How can a small protein grip a surface where acidic, basic and greasy side chains lie close together? That is the problem posed by this site on chloramphenicol phosphotransferase from Pseudomonadota, where helices border strands and loops. Covering hydrocarbon is generally rewarding, but polar groups stripped of water need new partners.

Target sequence: MDIIFLNGASSTGKTSIVKALQDLLEDNYLHIGIDKFLGMMPEKTNDWVGETVKDGFYWQQTQLADGTQAYRVTAGTYGKQVNDAYRQCTANLAQMGLKIIVDDIINGNEELQLWKILLKSYRVIYVGVFCDEDTLKRREKSRGDRKIGTAIEQNHRVHQNIDYDFTVNTTNISALDCATAIATKMNNVD

The starting minibinder has 64 residues: MLVHIPFEDLPEELQEFIREKQAAKGINEPGGELLIEFEGKLYFVDFIEDPETGELVAMVFEVR

Modelled complex:
Amino acid sequence: MDIIFLNGASSTGKTSIVKALQDLLEDNYLHIGIDKFLGMMPEKTNDWVGETVKDGFYWQQTQLADGTQAYRVTAGTYGKQVNDAYRQCTANLAQMGLKIIVDDIINGNEELQLWKILLKSYRVIYVGVFCDEDTLKRREKSRGDRKIGTAIEQNHRVHQNIDYDFTVNTTNISALDCATAIATKMNNVD
Amino acid sequence: MLVHIPFEDLPEELQEFIREKQAAKGINEPGGELLIEFEGKLYFVDFIEDPETGELVAMVFEVR
């Protein structure tokens, strides 16, 4: 397997699953994700307080389907250029023969189809990472570094119309057990 | 490969096609996306907020 693609909302535990996979797998996998590219951006381009800057990444107030107040991380022109660069850099690393774990919170099915096009020459397992909403709310609140409702909005949006190769639920399953299940699935798709 | 093309530089027929797909999918907020085929070429479209007008604008990438 050349690439393991993890998609799921913030606070589902994807980073812990990545670390467990890197330790468990015999081959060496790089960890890449949009958060690493966000960390390279000038702070002035992002607006994490909801002021006036909309060039990079920012919190946008929105509503869930039931009318509940929520927040969505979205991007302006610069943020979209960085997101595009992240996807192309991921493909370039794979072209160089490096194995990769992608840790993402996609915008929706159209972005996943774009990923499938960009990565079509490689062996990719697409994994959905799920968590029960009550657990997700609790984890987001205990972090304290997110606007409340961000993870729930993502959970409602990021899985819509996606047909994964495999899914894991982190509600009551350890990161190691999730990673073991993914590794077992990788061996069975040969 | 993705190549950014300013929306106003696209052929008028493609501009209209993008607006029709935007409306059909009900994209009325930033963050909406399209993956469309037009005349044998594939385009990825991100909708963003124009910071000066507040209107949705299309950021278009040709998939090559």

All structures and binding changes here come from a computer model that evaluates predicted interfaces, and none is measured. Each design is compared with the parent sequence, meaning the best one so far.

## Design 1: E33A

Binder Glu33, on the second strand, hydrogen-bonds to target Asn107 but sits near the like charges of target Glu110 and Glu111. What happens when E33A trims it to a methyl group?

Result: The replacement is predicted to destabilize the complex, so the parent sequence stays. Ala33 only grazes target Asn107 and Glu110, although the backbone of binder Gly31 gains a hydrogen bond to Asn107. The glutamate's polar contact seems to outweigh any repulsion.

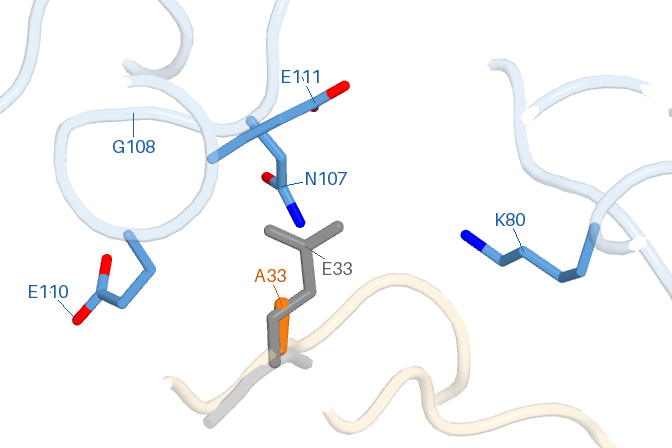
E33A near target Asn107, Glu110 and Glu111, with the old side chain gray, the new one orange and target residues blue. Here and below, any dashes link polar atoms that lie close in one sampled model; some don't hold up in repeat predictions, and the text doesn't count them.

## Design 2: L10V+L42I

Binder Leu10 lies in a loop with no steady target contact, while Leu42, on the third strand, brushes target Ile117. Does reshaping both matter?

Result: The pair is predicted to be neutral and is not kept. Val10 stays clear of the target, and binder Ile42 and Leu35 settle against target Ile117. Binder Met59 loses target Gln81, so small gains and losses may cancel.

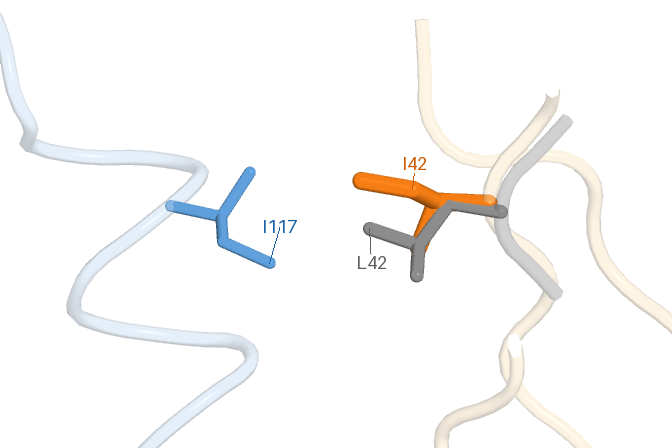
L42I beside target Ile117.

## Design 3: E29Q+L34V

Binder Glu29, in a loop, skims target Gln60 and Thr62, and Leu34, on the second strand, skims target Glu110. What follows from removing the charge of one and shortening the other?

Result: These replacements are predicted to be tolerated without gain, and the parent sequence stands. Both new residues remain marginal, which probably explains the indifference. A new salt bridge from binder Glu33 to target Lys80 brings no net benefit.

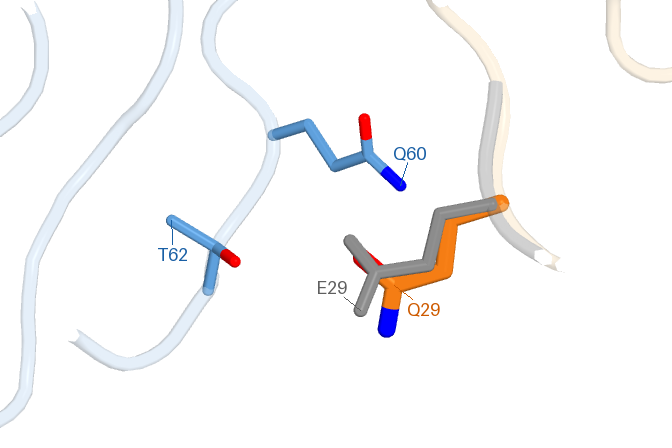
E29Q with target Gln60 and Thr62.

## Design 4: L35V+I48M

On the second strand, binder Leu35 rests against target Glu110 and Gln113. On the third, Ile48 covers target Gly76, Thr77 and Lys80. How do a shorter residue at 35 and a more flexible one at 48 fare?

Result: The combination is predicted to be severely damaging and is dropped. The model finds no reliable binding arrangement, so there are no new contacts to read. Valine may fall short, or methionine may fit less snugly, but neither is tested alone.

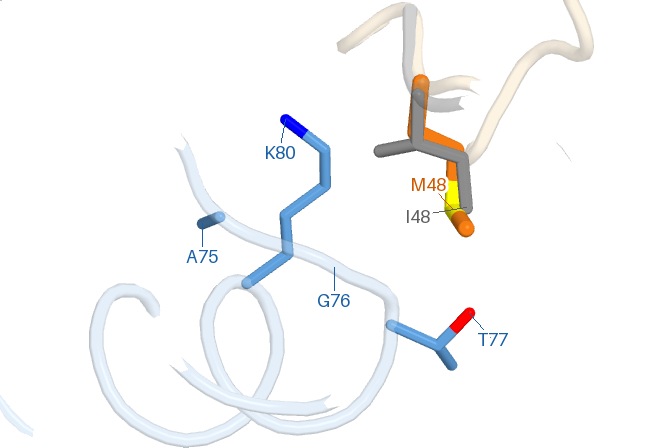
I48M with target Gly76, Thr77 and Lys80.

## Design 5: L2I

Binder Leu2, on the first strand, lies against target Asp84 and Leu114, and its backbone hydrogen-bonds to target Gln88. How much can moving a methyl branch change?

Result: L2I is predicted to boost binding greatly and becomes the parent sequence. Ile2 keeps the backbone bond, leaves Asp84 and nestles against target Gln88, Leu114 and Leu118. Branching at the beta carbon, next to the backbone, suits strands and may steady this one. Moving hydrocarbon away from a carboxylate could also help.

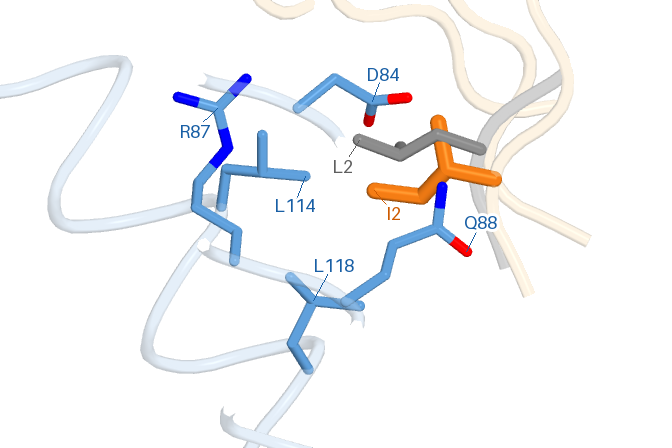
L2I among target Asp84, Gln88, Leu114 and Leu118.

## Design 6: I2T+L42I

Binder Ile2 touches target Gln88, Leu114 and Leu118, and in this parent Leu42 leans on target Ile117. What do a hydroxyl at position 2 and a shifted branch at 42 bring?

Result: Together they are computed to be favorable, and both enter the parent sequence. Thr2 gives up the leucine contacts but hydrogen-bonds to target Asp84 and Gln88, retaining the backbone bond. Ile42 still meets Ile117. Threonine plausibly combines beta branching with a partner for these polar groups, though neither replacement is isolated.

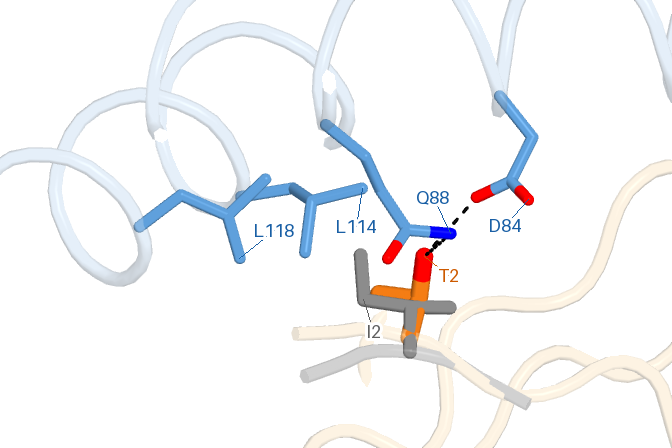
I2T with target Asp84, Gln88, Leu114 and Leu118.

## Design 7: M59F

Binder Met59, on the fourth strand, lies across the target helix at Thr77 and Lys80. How does an aromatic ring compare?

Result: The exchange is predicted to be neutral, leaving the parent sequence unchanged. Phe59 holds the same contacts and adds target Gln81, while binder Glu33 gains a salt bridge to Lys80. This patch apparently accepts either hydrophobic shape.

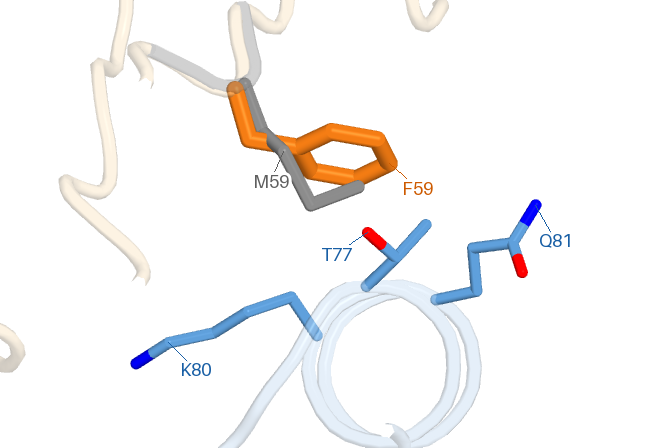
M59F against target Thr77, Lys80 and Gln81.

## Design 8: E29S

Binder Glu29 makes only glancing contact with target Gln60 and Thr62. What if this loop carries a small, uncharged serine?

Result: E29S is predicted to be tolerated, with no advantage, and is not adopted. Ser29 just reaches target Gln60. As with glutamine earlier, the negative charge appears dispensable.

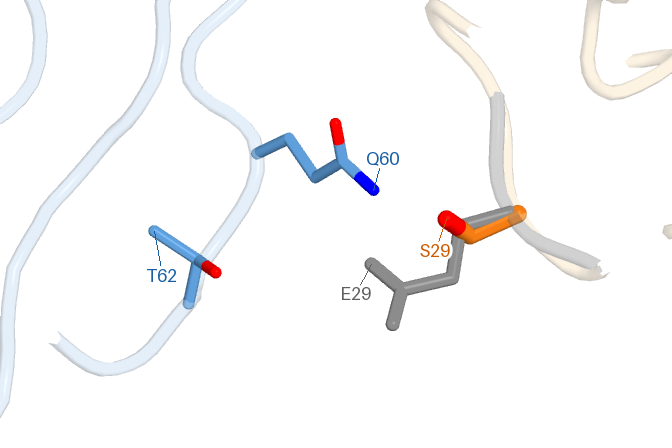
E29S near target Gln60 and Thr62.

## Design 9: H4F+E49Q

Binder His4, on the first strand, grazes target Gln81, and Glu49, on the third, rests on target Val53. What is the effect of a nonpolar ring at 4 and an amide at 49?

Result: This pair is predicted to diminish binding and is set aside. Phe4 has no lasting target contact, and Gln49 only brushes target Val53 and Tyr58. Binder Leu35 and Phe44 both lose their packing against target Glu110, although Leu35 gains a backbone bond to it. The interface may have shifted, but blame cannot be assigned to either replacement.

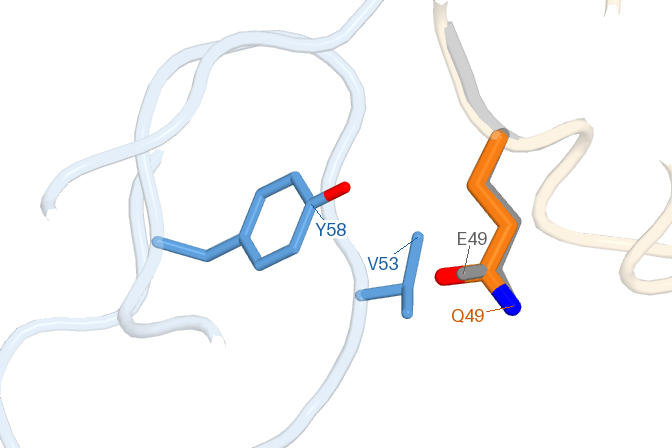
E49Q with target Val53 and Tyr58.

## Design 10: E33F

Binder Glu33 still hydrogen-bonds to target Asn107 beside the acidic Glu110 and Glu111. How does a large, uncharged ring do here?

Result: E33F is predicted to be deleterious, and glutamate stays. Phe33 contacts target Asn107, Glu110, Glu111 and Leu114, but the hydrogen bond is gone and binder Phe44 loses both target glutamates. Since alanine also falls short, the position probably needs polar bonding that neither can supply.

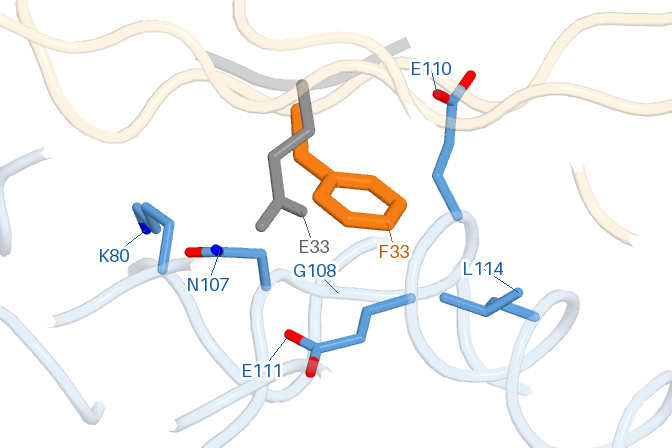
E33F among target Asn107, Glu110, Glu111 and Leu114.

## Design 11: M1L

Binder Met1 opens the first strand, in faint contact with target Gln88 and Leu118. Does a branched hydrocarbon change anything?

Result: Predicted binding is essentially unchanged, and so is the parent sequence. Leu1 touches the same residues just as lightly, suggesting that this side chain is too peripheral to contribute much.

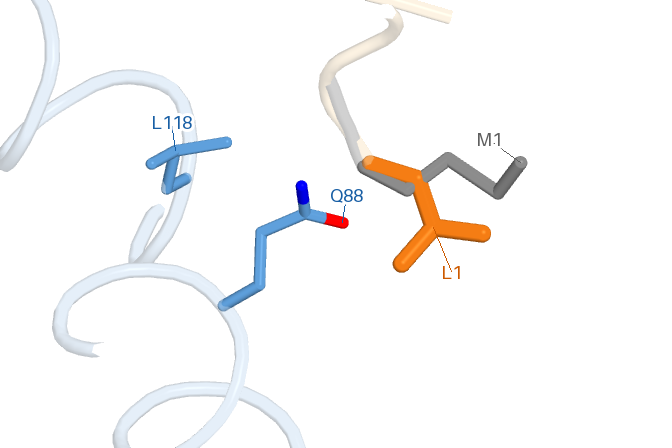
M1L near target Gln88 and Leu118.

## Design 12: E49K

Binder Glu49 sits against Val53 in a target loop. What does reversing its charge do?

Result: The reversal is predicted to be neutral and is not carried forward. Lys49 skims target Val53 and Tyr58, much as glutamine does. Charge here seems unimportant, which hints, without proving it, that H4F lies behind the loss in design 9.

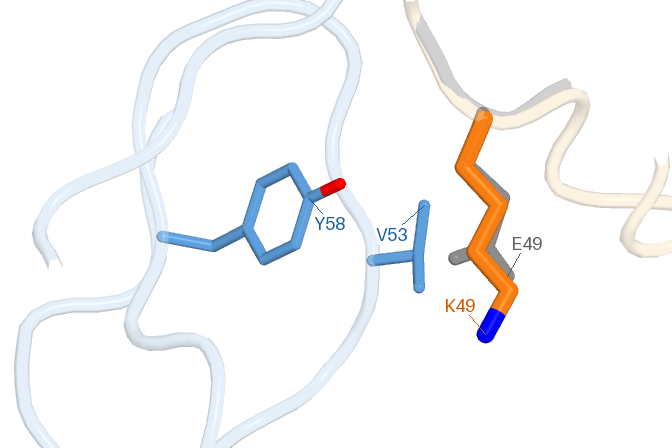
E49K with target Val53 and Tyr58.

## Design 13: D46A

Binder Asp46, on the third strand, lies against target Lys80 and forms a salt bridge with it. What follows when alanine takes its place?

Result: D46A is predicted to destabilize the complex severely, so aspartate remains. No dependable bound structure emerges. Binder Ile48 and Met59 also cover Lys80 in the parent, so removing the carboxylate likely leaves a partly shielded positive charge without its partner.

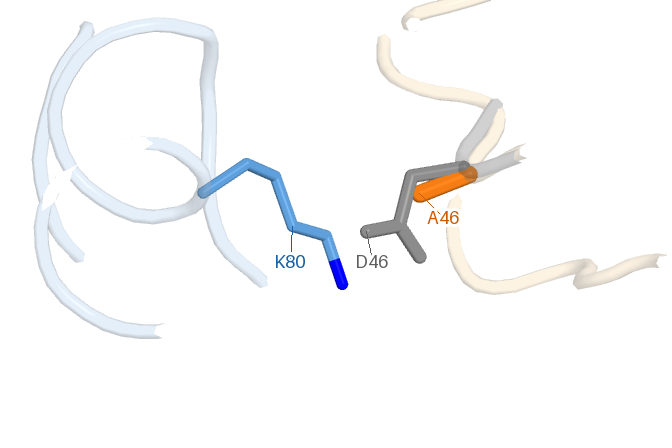
D46A and target Lys80, with the variant laid onto the earlier design's pose.

## Design 14: E29F

Binder Glu29 lies at the fringe of the interface, lightly touching target Gln60 and Thr62. How does phenylalanine fare in this loop?

Result: It is computed to be strongly unfavorable and is discarded. Phe29 makes no steady target contact, and binder Leu35 slips off target Glu110. These changes do not explain so large a loss. Given that glutamine and serine are tolerated, a bulky nonpolar ring may disturb the loop itself.

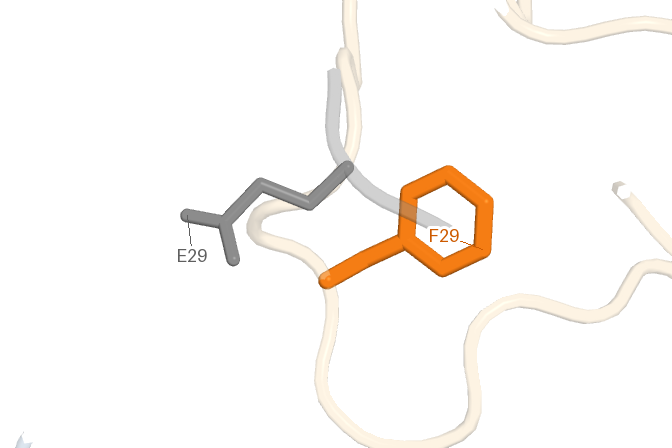
E29F, with the old binder laid onto the new pose and no target residue close enough to be drawn.

## Design 15: F44Y

Binder Phe44, on the third strand, presses against target Glu110, Glu111 and Leu114. What does adding a hydroxyl to its ring do?

Result: F44Y is predicted to be advantageous and joins the parent sequence. Tyr44 preserves those contacts and hydrogen-bonds to target Asn107. Binder Gly31 also gains a backbone bond to Asn107, and binder Glu33 bonds to the backbone of target Gly108. The hydroxyl probably helps organize the polar network along this loop at no cost in packing.

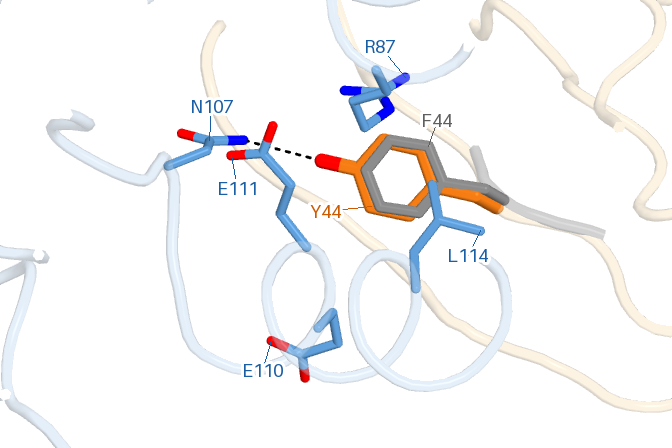
F44Y with target Asn107, Glu110, Glu111 and Leu114.

## Design 16: M1Q

Binder Met1 has only passing contact with target Gln88 and Leu118. Does a polar amide behave differently at the chain's end?

Result: M1Q is predicted to be neutral, so methionine stays. Gln1 is equally detached, supporting the inference that the target asks little of this side chain.

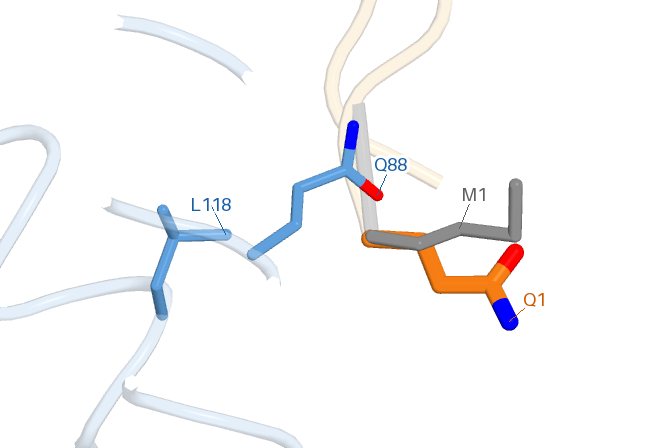
M1Q near target Gln88 and Leu118.

## What this target wants

The best design comes from design 15 and differs from the start by L2T+L42I+F44Y. It is predicted to bind far better than the start, with a confidently modelled interface.

Final sequence: MTVHIPFEDLPEELQEFIREKQAAKGINEPGGELLIEFEGKIYYVDFIEDPETGELVAMVFEVR

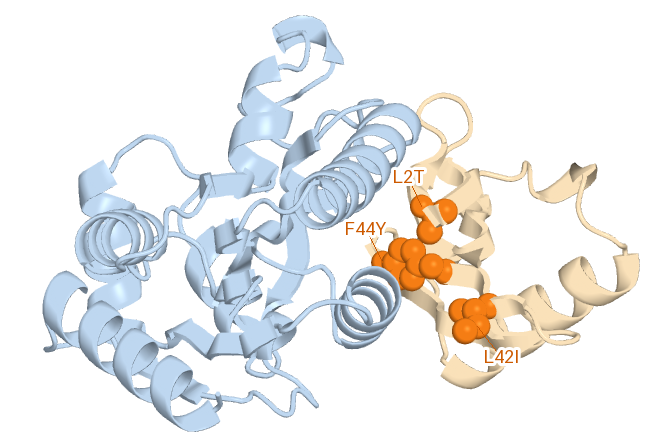
The whole final complex, with the target pale blue, the binder pale orange and the side chains that differ from the start as orange spheres.

The predictions favor binder strands that combine hydrophobic cover with well-placed polar partners. Binder Asp46 supplies the negative charge for target Lys80. Binder Glu33 and Tyr44 hydrogen-bond to the target's Asn107 loop, while the tyrosine ring covers target Leu114. Binder position 2 prefers a beta-branched residue, with threonine reaching target Asp84 and Gln88 in the best design.

Around these contacts, the modelled interface uses binder Leu35 against target Glu110 and Gln113, Ile42 against Ile117, and Ile48 with methionine or phenylalanine at 59 against Thr77 and Lys80. Binder positions 1 and 49 appear permissive, as does 29 among the polar residues tried.

The predictions argue against alanine at binder position 46, nonpolar residues at 33, phenylalanine at 29, and the combinations L35V+I48M and H4F+E49Q. Extra contact alone is a poor guide here, especially when it costs a hydrogen bond.